The target is the macrolide export ATP-binding/permease protein MacB.

Target sequence: MSNCLQLDHVDYAYGAAKILVLSDVSADFESGKMYAITGPSGAGKSTLLSLLAGLDAPSRGVVRFEGEDIAASGYAKHRREHVSLVFQDHNLIDYLTPEENLRLVSAKADMKILEELGLSREESKRNIMHLSGGQRQRVAVGRALVAPGRAILADEPTGSLDPEMTDEVIHLLQHAAHQIGKCVIVVTHSKRVADSADVVLRLRNKKLNRA

Starting nanobody, numbered sequentially along the chain: QVQLQESGGGLVQAGGSLRLSCAASERARSVSYLGWFRQGPGKEREFAAAIKYIRRKTYYADSVKGRFTISRDNDKNTVYLQMNSLKPDDTAVYYCAALGKLYAENVRSPSEWDYWGQGTQVTVSS

Co-folded model of the target and the binder:
Amino acid sequence: MSNCLQLDHVDYAYGAAKILVLSDVSADFESGKMYAITGPSGAGKSTLLSLLAGLDAPSRGVVRFEGEDIAASGYAKHRREHVSLVFQDHNLIDYLTPEENLRLVSAKADMKILEELGLSREESKRNIMHLSGGQRQRVAVGRALVAPGRAILADEPTGSLDPEMTDEVIHLLQHAAHQIGKCVIVVTHSKRVADSADVVLRLRNKKLNRA
Amino acid sequence: QVQLQESGGGLVQAGGSLRLSCAASERARSVSYLGWFRQGPGKEREFAAAIKYIRRKTYYADSVKGRFTISRDNDKNTVYLQMNSLKPDDTAVYYCAALGKLYAENVRSPSEWDYWGQGTQVTVSS
């Protein structure tokens, strides 16, 4: 297993008041593993994910992808080529079909993948706005699975789902890690998600430690 | 590591029933399909049944359809094969298998499947 993403002595201070959210945080995230990042509300879990995704820059320290500083290679390139994001309210393009959404990240996406994600042929021909929340979330994770990037970063990916739909999303995240070999990092309040991860990290008092 | 261990094989008279179990390791929660293959005397290993994690979709060989039922207990991480109306032609070593790819070109082909158990013998007497 090799490191996919790294935090290297990362500080993050927010706003004009320089409110410190993360202090000297170092962590390695390996390909082929699923990580859960837990912690109290407001602890900085979404901030940590934004730094890993290249949506924001650390105040101090370095975020690395496969050993290289993402600031040096470029944040836009990092977001485009290295990572795929999954949000609680999905980030699909609502006026496109599931197939069209997958084809944005993989030119050869086909109907067979959508059937394996549990969509009927008819459901796959509707735009995203007409699917259930669980279906949309499976499509969003499916898009991350077929994308060429080595990492999936998920922010509360099961937060609005019932238990059965939660289990199916967890299954797809585990599949991404264990069968495809991606680095999967999930920010979550869910004990179910945390219990399903290979490694659980807790963010508390501005530090990230194994739970 | 995906590990699979079968149990429940044995001797049964024609017309009888058996239930096979396959205990799967925790890593098997990430595989897309669990299933059963069988190998009769002097024959190639052939598909019997499969169950998909998503929506629990099931697949059966024509030779067992209507007589065999595959099911999955996700909490116990166990897959079952309920075999009813058994015939002497059902005599075989039954193998639990797991398919790790998101989808298979042909789920019925043994070459698509990545992980295998050691097998359990089922013998159906006339």
């Amino acid at each position: 297993m090799s490191n996919c993403l790294q935090l290297d002595h990362v500080d993050y201070a927010y706003g004009a008041a320089k409110i410190l959210v993360l202090s000297d945080v170092s962590a390695d995230f390996e390909s082929g593993k699923m990580y859960a990042i837990t912690g109290p509300s407001g602890a900085g879990k979404s901030t940590l994910l934004s730094l890993l995704a290249g949506l924001d820059a650390p105040s101090r320290g370095v975020v690395r992808f496969e050993g290289e500083d993402i600031a040096a290679s470029g944040y836009a390139k990092h977001r485009r080529e290295h990572v795929s994001l999954v949000f609680q309210d999905h980030n699909l393009i609502d006026y496109l079909t599931p197939e069209e959404n997958l084809r944005l990240v993989s030119a050869k996406a086909d109907m067979k993948i959508l059937e394996e994600l549990g969509l009927s042929r008819e459901e796959s021909k509707r735009n995203i706005m007409h699917l259930s929340g669980g279906q949309r979330q499976r499509v969003a994770v499916g898009r991350a699975l077929v994308a060429p990037g080595r990492a999936i970063l998920a922010d509360e990916p099961t937060g609005s789902l019932d238990p059965e739909m939660t289990d199916e999303v967890i299954h797809l995240l585990q599949h991404a890690a264990h069968q495809i070999g991606k680095c999967v990092i999930v920010v979550t309040h869910s004990k179910r998600v945390a219990d399903s991860a290979d490694v659980v990290l807790r963010l508390r008092n501005k530090k990230l430690n194994r739970a | 590591q995906v590990q699979l261990q079968e149990s429940g094989g044995g001797l049964v008279q024609a017309g009888g029933s058996l239930r096979l179990s396959c205990a799967a390791s925790e890593r098997a929660r990430s595989v897309s399909y669990l299933g059963w293959f069988r190998q009769g005397p002097g024959k190639e290993r052939e598909f019997a049944a499969a169950i998909k994690y998503i929506r629990r979709k099931t697949y059966y060989a024509d030779s067992v359809k209507g007589r065999f039922t595959i099911s999955r207990d996700n909490d116990k991480n166990t897959v079952y094969l309920q075999m009813n109306s058994l015939k002497p032609d059902d005599t075989a070593v039954y193998y639990c298998a797991a398919l790790g790819k998101l989808y298979a070109e042909n789920v019925r082909s043994p070459s698509e499947w990545d992980y295998w158990g050691q097998g359990t013998q089922v013998t159906v007497s006339s």

The structures and binding effects described here may be plausible, but all are predicted, not measured.

## Trial 1: Arg55Gly

With Arg55Gly in CDR2, the nanobody is about as likely to bind as the starting design, by the model. The replacement removes a positive charge near the target's Arg138, but gives up a backbone hydrogen bond to target Glu168. Elsewhere, binder Tyr103 gains a hydrogen bond to target Asp110. These effects may cancel, and the starting design remains the parent sequence.

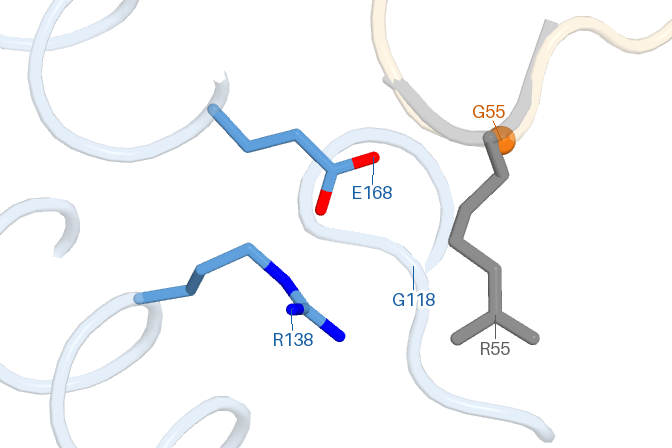
Arg55Gly, with the old side chain in gray, the new residue in orange, and target Gly118, Arg138 and Glu168 in blue. Only one of the repeated predictions is pictured each time, with dashes for its possible hydrogen bonds; a bond that most other predictions lack is treated as absent in the text.

## Trial 2: Ser30Leu

Ser30Leu in CDR1 makes binding far less likely in the model and is dropped. Serine lies against the target's Gln174 and His178, hydrogen-bonding to Gln179 and, through its backbone, to His175. With leucine, the nanobody cannot be placed reliably, which suggests there is little room against this helix.

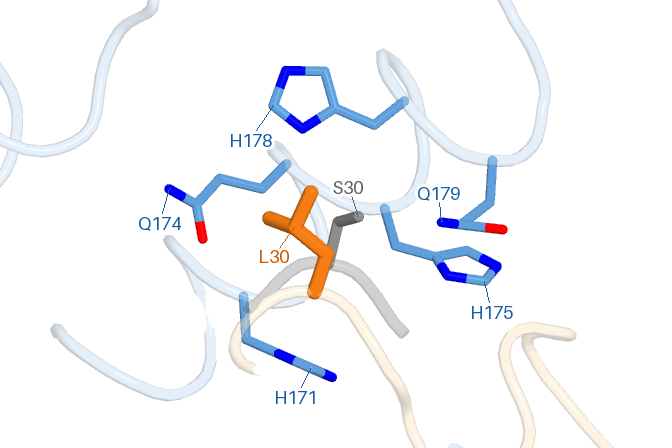
Ser30Leu beside target His171, Gln174, His175, His178 and Gln179.

## Trial 3: Ser32Pro

The modelled chance of binding hardly moves with Ser32Pro in CDR1, so the parent sequence stays. Serine only grazes the target's His171 and His175, whereas proline rests against His175. Binder Leu102 gains contact with target Glu116, while binder Glu105 loses its salt bridge to target Lys112.

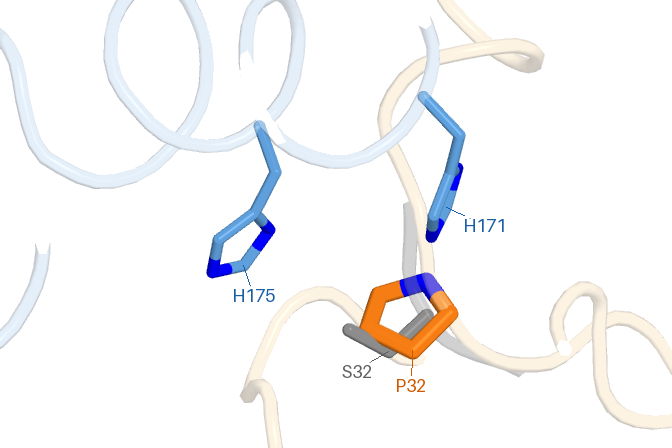
Ser32Pro with target His171 and His175.

## Trial 4: Gly100Thr

Gly100Thr in CDR3 is less likely to bind, by the model, and is not kept. Glycine sits at the edge of contact with target His175 and Gln179, and threonine presses against Gln179. The salt bridge from binder Glu105 to target Lys112 disappears, but that loss is tolerated in trial 3. The loop may instead need glycine's small size or backbone freedom.

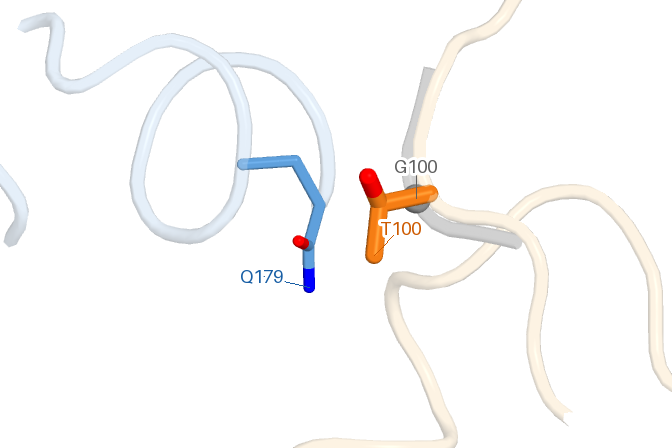
Gly100Thr next to target Gln179.

## Trial 5: Tyr53Trp

Tyr53Trp in CDR2 leaves the predicted likelihood of binding about the same, and tyrosine stays. Its ring lies against the target's Glu168 and His171. Tryptophan loses the Glu168 contact but stays against His171 and adds a hydrogen bond to it, apparently an even exchange.

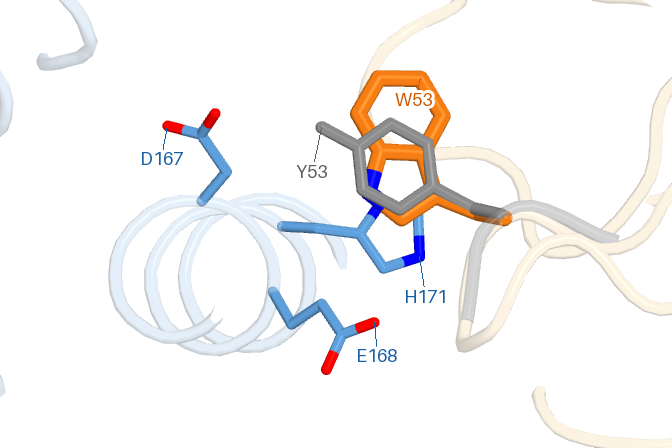
Tyr53Trp with target Asp167, Glu168 and His171.

## Trial 6: Lys52Arg

By the model, Lys52Arg in CDR2 makes the nanobody more likely to bind, and it enters the parent sequence. Lysine concentrates on target Glu116, with close contact, a salt bridge and a hydrogen bond to that residue's backbone. Arginine still lies against Glu116, without the salt bridge, and bonds instead to the backbone of target Glu115. Its longer reach and broad guanidinium group may suit this end of the helix better.

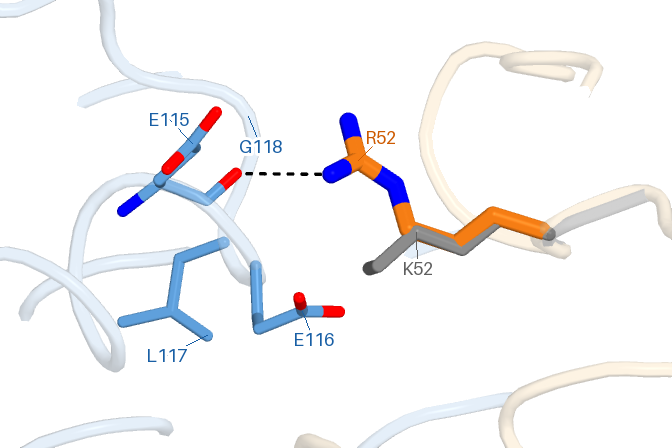
Lys52Arg near target Glu115, Glu116, Leu117 and Gly118.

## Trial 7: Arg55Gly

On the parent sequence carrying Arg52, Arg55Gly lowers the modelled likelihood of binding and is discarded. Glycine keeps the backbone hydrogen bond to target Glu168 and removes the charge near target Arg138, while binder Arg27 gains a hydrogen bond to target His178. These contacts do not explain the decline. Since the same replacement is neutral in trial 1, its effect may depend on the residue at position 52.

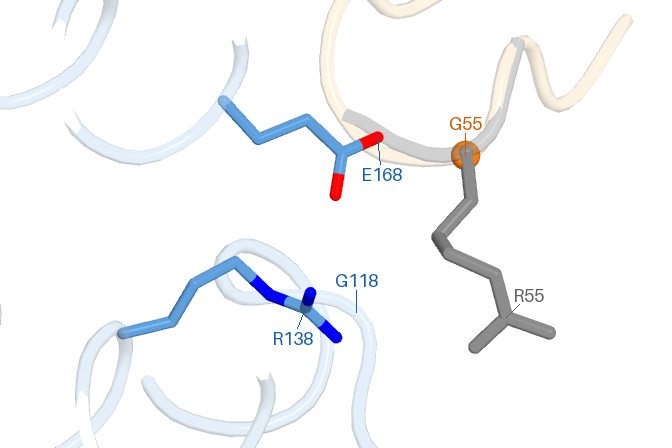
Arg55Gly with target Gly118, Arg138 and Glu168.

## Trial 8: Arg27Thr

Binding is predicted to be less likely with Arg27Thr in CDR1, so arginine is retained. Its long side chain lies against target His178, whereas threonine merely brushes target Gln179. Threonine is probably too short to maintain the histidine contact.

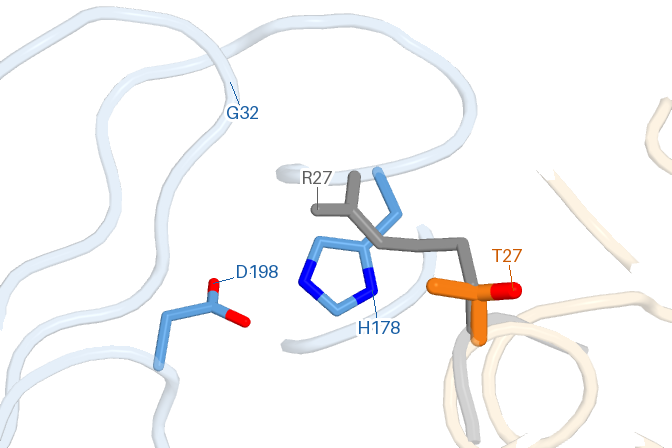
Arg27Thr with target Gly32, His178 and Asp198.

## Trial 9: Tyr53Trp

Alongside Arg52, Tyr53Trp is again about as likely to bind as the parent sequence in the model, and is not adopted. Tryptophan keeps contact with target His171 but not Glu168. Binder Arg27 gains a salt bridge to target Asp198, which may offset binder Leu102 leaving target Leu145 and binder Glu105 parting from target Lys112.

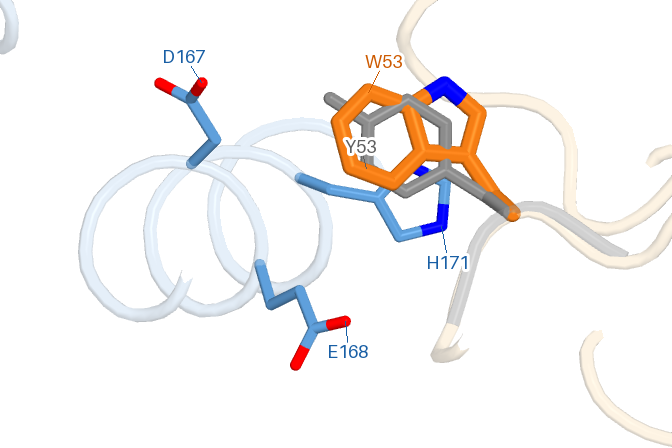
Tyr53Trp beside target Asp167, Glu168 and His171.

## Trial 10: Ser32Glu

The model makes Ser32Glu far less likely to bind, and serine stays. Where serine has little contact, glutamate forms a hydrogen bond to target His171, but also brings a negative charge close to target Glu116. Binder Arg52 gains bonds to Glu116, while binder Ile54 and Leu102 lose touch with target Arg138 and Leu145, respectively. Because uncharged proline is tolerated here, repulsion is a likely cause, perhaps compounded by glutamate's length.

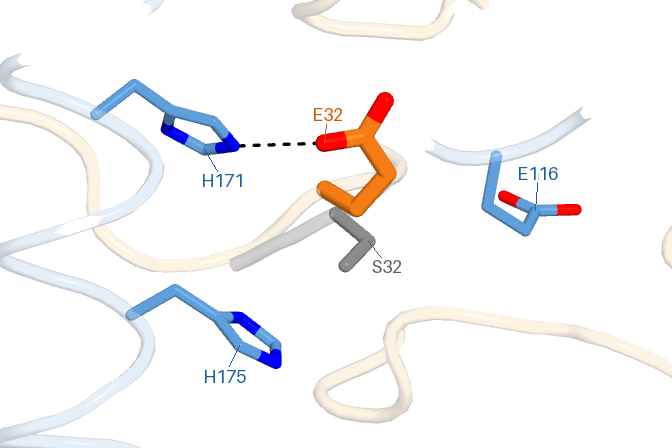
Ser32Glu among target Glu116, His171 and His175.

## Trial 11: Lys57Gly

Lys57Gly in CDR2 leaves the nanobody less likely to bind, by the model, and is set aside. In the parent sequence, lysine forms a salt bridge with target Glu115. Glycine makes no lasting contact, and binder Arg52 also loses its hydrogen bond to the Glu115 backbone. These basic residues appear to hold that glutamate together.

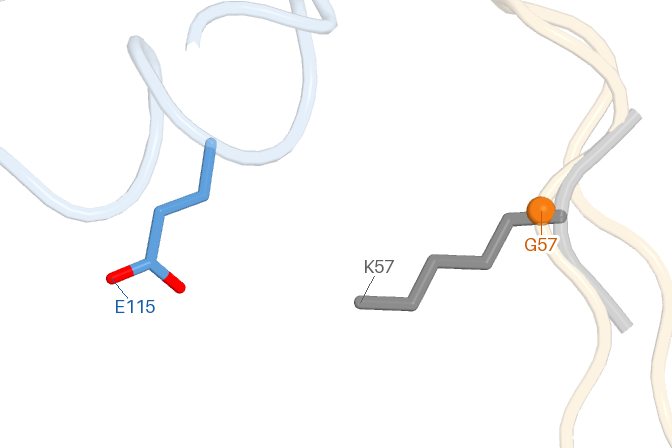
Lys57Gly with target Glu115.

## Trial 12: Tyr53Lys

With Tyr53Lys, predicted binding becomes far less likely, and the parent sequence stands. Tyrosine covers target Glu168 and His171, but the lysine variant has no dependable bound arrangement to inspect. Given that tryptophan is tolerated, the site probably favors an aromatic ring over a flexible positive side chain, despite the nearby glutamate.

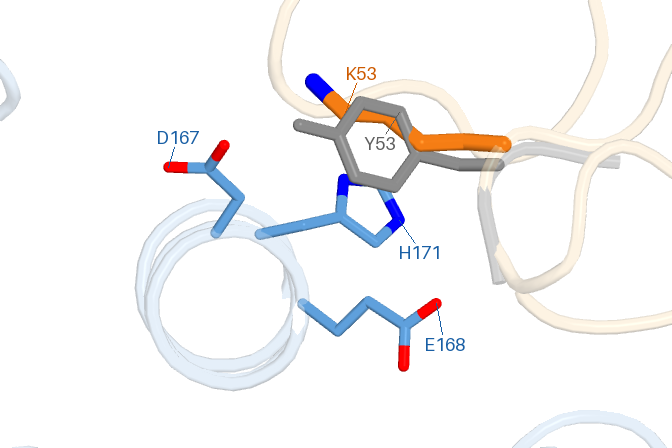
Tyr53Lys near target Asp167, Glu168 and His171.

## Trial 13: Arg52Gln

Arg52Gln is far less likely to bind according to the model, so Arg52 remains. Glutamine hydrogen-bonds to target Glu116 and its backbone in place of arginine's bond to the Glu115 backbone. Nearby, binder Tyr53 and Arg55 lose their interactions with target Glu168 and binder Ile54 leaves target Leu117, although Arg55 now meets target Gly118. Lysine and arginine both fare better, suggesting that a positive charge here helps seat CDR2.

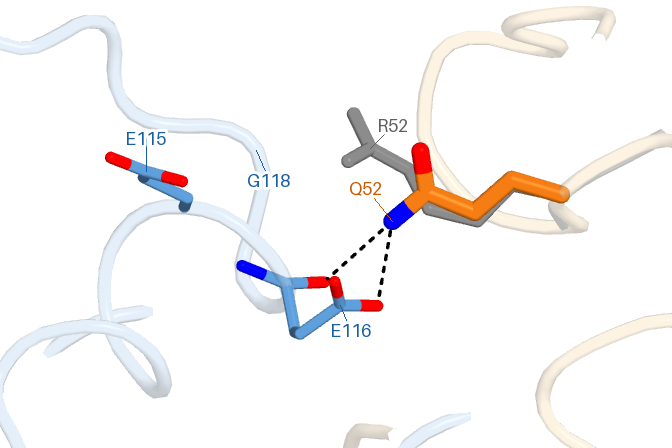
Arg52Gln with target Glu115, Glu116 and Gly118.

## Trial 14: Tyr53Phe

Tyr53Phe makes no clear difference to the modelled likelihood of binding and is not carried forward. Phenylalanine contacts target Glu168 and His171 as tyrosine does. The hydroxyl therefore seems dispensable, with the ring being the feature shared by every tolerated residue here.

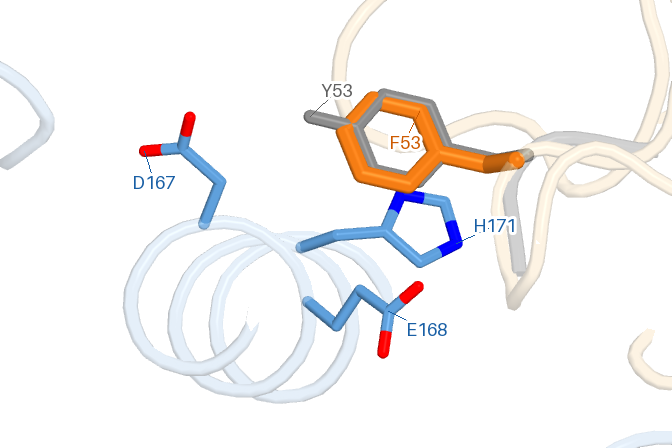
Tyr53Phe beside target Asp167, Glu168 and His171.

## Trial 15: Tyr103Ile

With Tyr103Ile in CDR3, the nanobody is more likely to bind, by the model, and Ile103 joins Arg52 in the parent sequence. Tyrosine lies on the target's Lys112 and Glu116, while isoleucine settles against Asp110, Lys112 and Ile113. Binder Arg52 gains a salt bridge to Glu116, though binder Leu102 loses target Leu145 and binder Glu105 loses its bridge to Lys112. The compact hydrophobic side chain may fit better against Ile113 while leaving Glu116 more available to arginine.

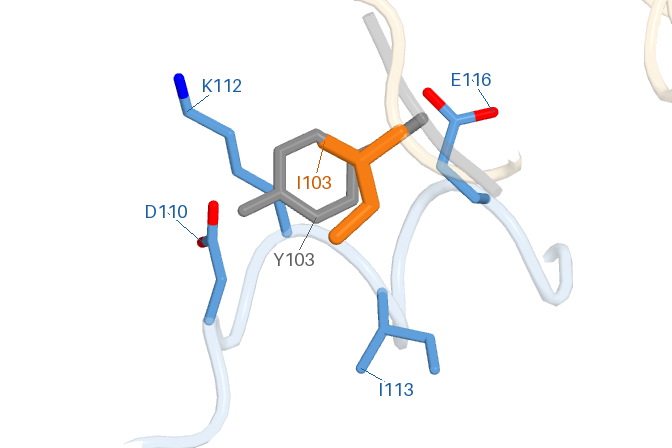
Tyr103Ile with target Asp110, Lys112, Ile113 and Glu116.

## Trial 16: Val31Ile

Val31Ile in CDR1 makes binding less likely in the model, and valine is kept. Valine scarcely reaches target His171 and Gln179, whereas isoleucine rests on Gln179. The added contact does not explain the decline, though Gly100Thr also adds bulk against Gln179 and fares worse, hinting at crowding.

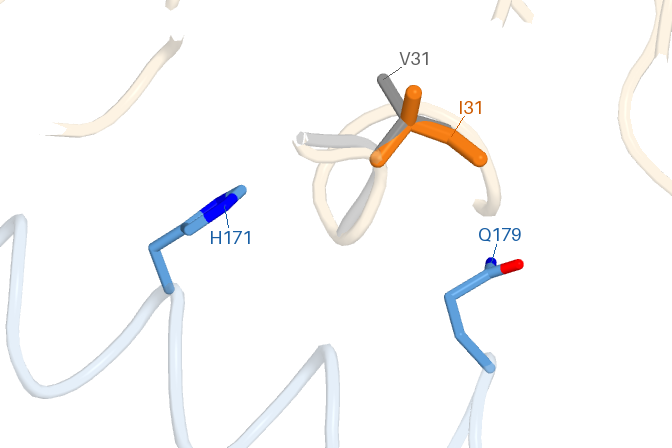
Val31Ile near target His171 and Gln179.

## Trial 17: Ser30Gly

By the model, Ser30Gly is about as likely to bind as the parent sequence, which is retained. Glycine preserves the backbone hydrogen bond to the target's His175 but loses serine's contacts with Gln174, His178 and Gln179. Binder Arg27 gains a hydrogen bond to the backbone of target Gly32, and the backbone bond from binder Arg29 moves from target His171 to His178. Taken with Ser30Leu, this suggests that small size matters more than the hydroxyl.

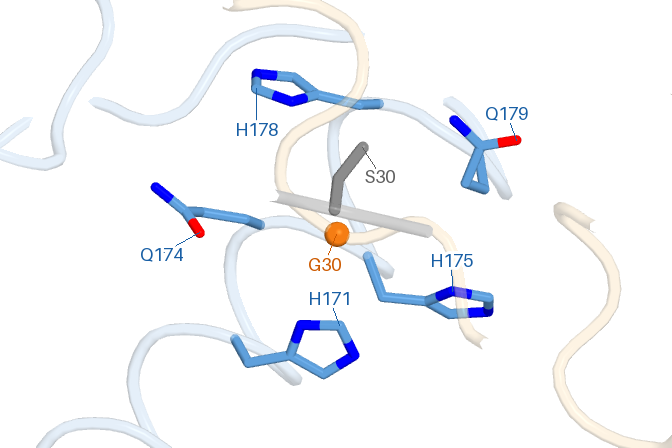
Ser30Gly with target His171, Gln174, His175, His178 and Gln179.

## The resulting design

The best design overall is Lys52Arg + Tyr103Ile. By the model, it is far more likely to bind than the starting nanobody, and its interface is predicted with confidence.

Final sequence: QVQLQESGGGLVQAGGSLRLSCAASERARSVSYLGWFRQGPGKEREFAAAIRYIRRKTYYADSVKGRFTISRDNDKNTVYLQMNSLKPDDTAVYYCAALGKLIAENVRSPSEWDYWGQGTQVTVSS

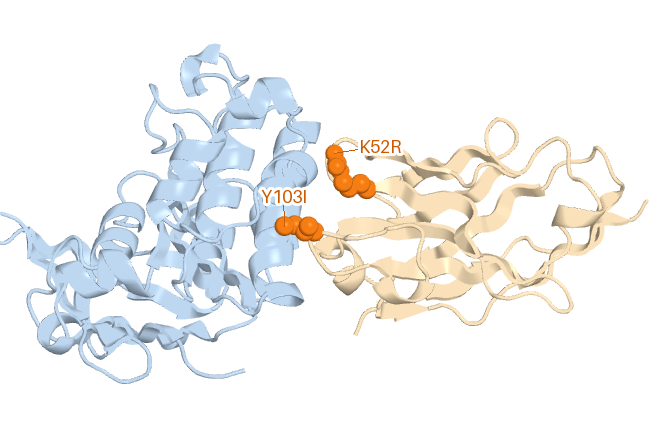
The final complex, with the target in pale blue, the binder in pale orange, and the side chains from Lys52Arg + Tyr103Ile as orange spheres.

## What MacB wants from a binder

The predictions favor positive side chains facing the target's Glu115 and Glu116: arginine at binder position 52 and lysine at 57, accompanied by binder Tyr33, which hydrogen-bonds to Glu116. They also favor isoleucine over tyrosine at 103, against target Ile113, and an aromatic ring at 53, against target His171. Binder Ile54 and Leu102 supply hydrophobic contact between the target's helices, although neither they nor Tyr33 are tested by replacement.

Along the target helix from His171 to Gln179, the predictions favor serine or glycine at binder position 30, serine or proline at 32, and the reach of arginine at 27. They disfavor extra bulk at binder positions 30, 31 and 100, glutamate at 32, glutamine at 52, lysine at 53, and glycine at 57. With Arg52 present, binder Arg55 is also preferred to glycine, despite its closeness to the target's Arg138.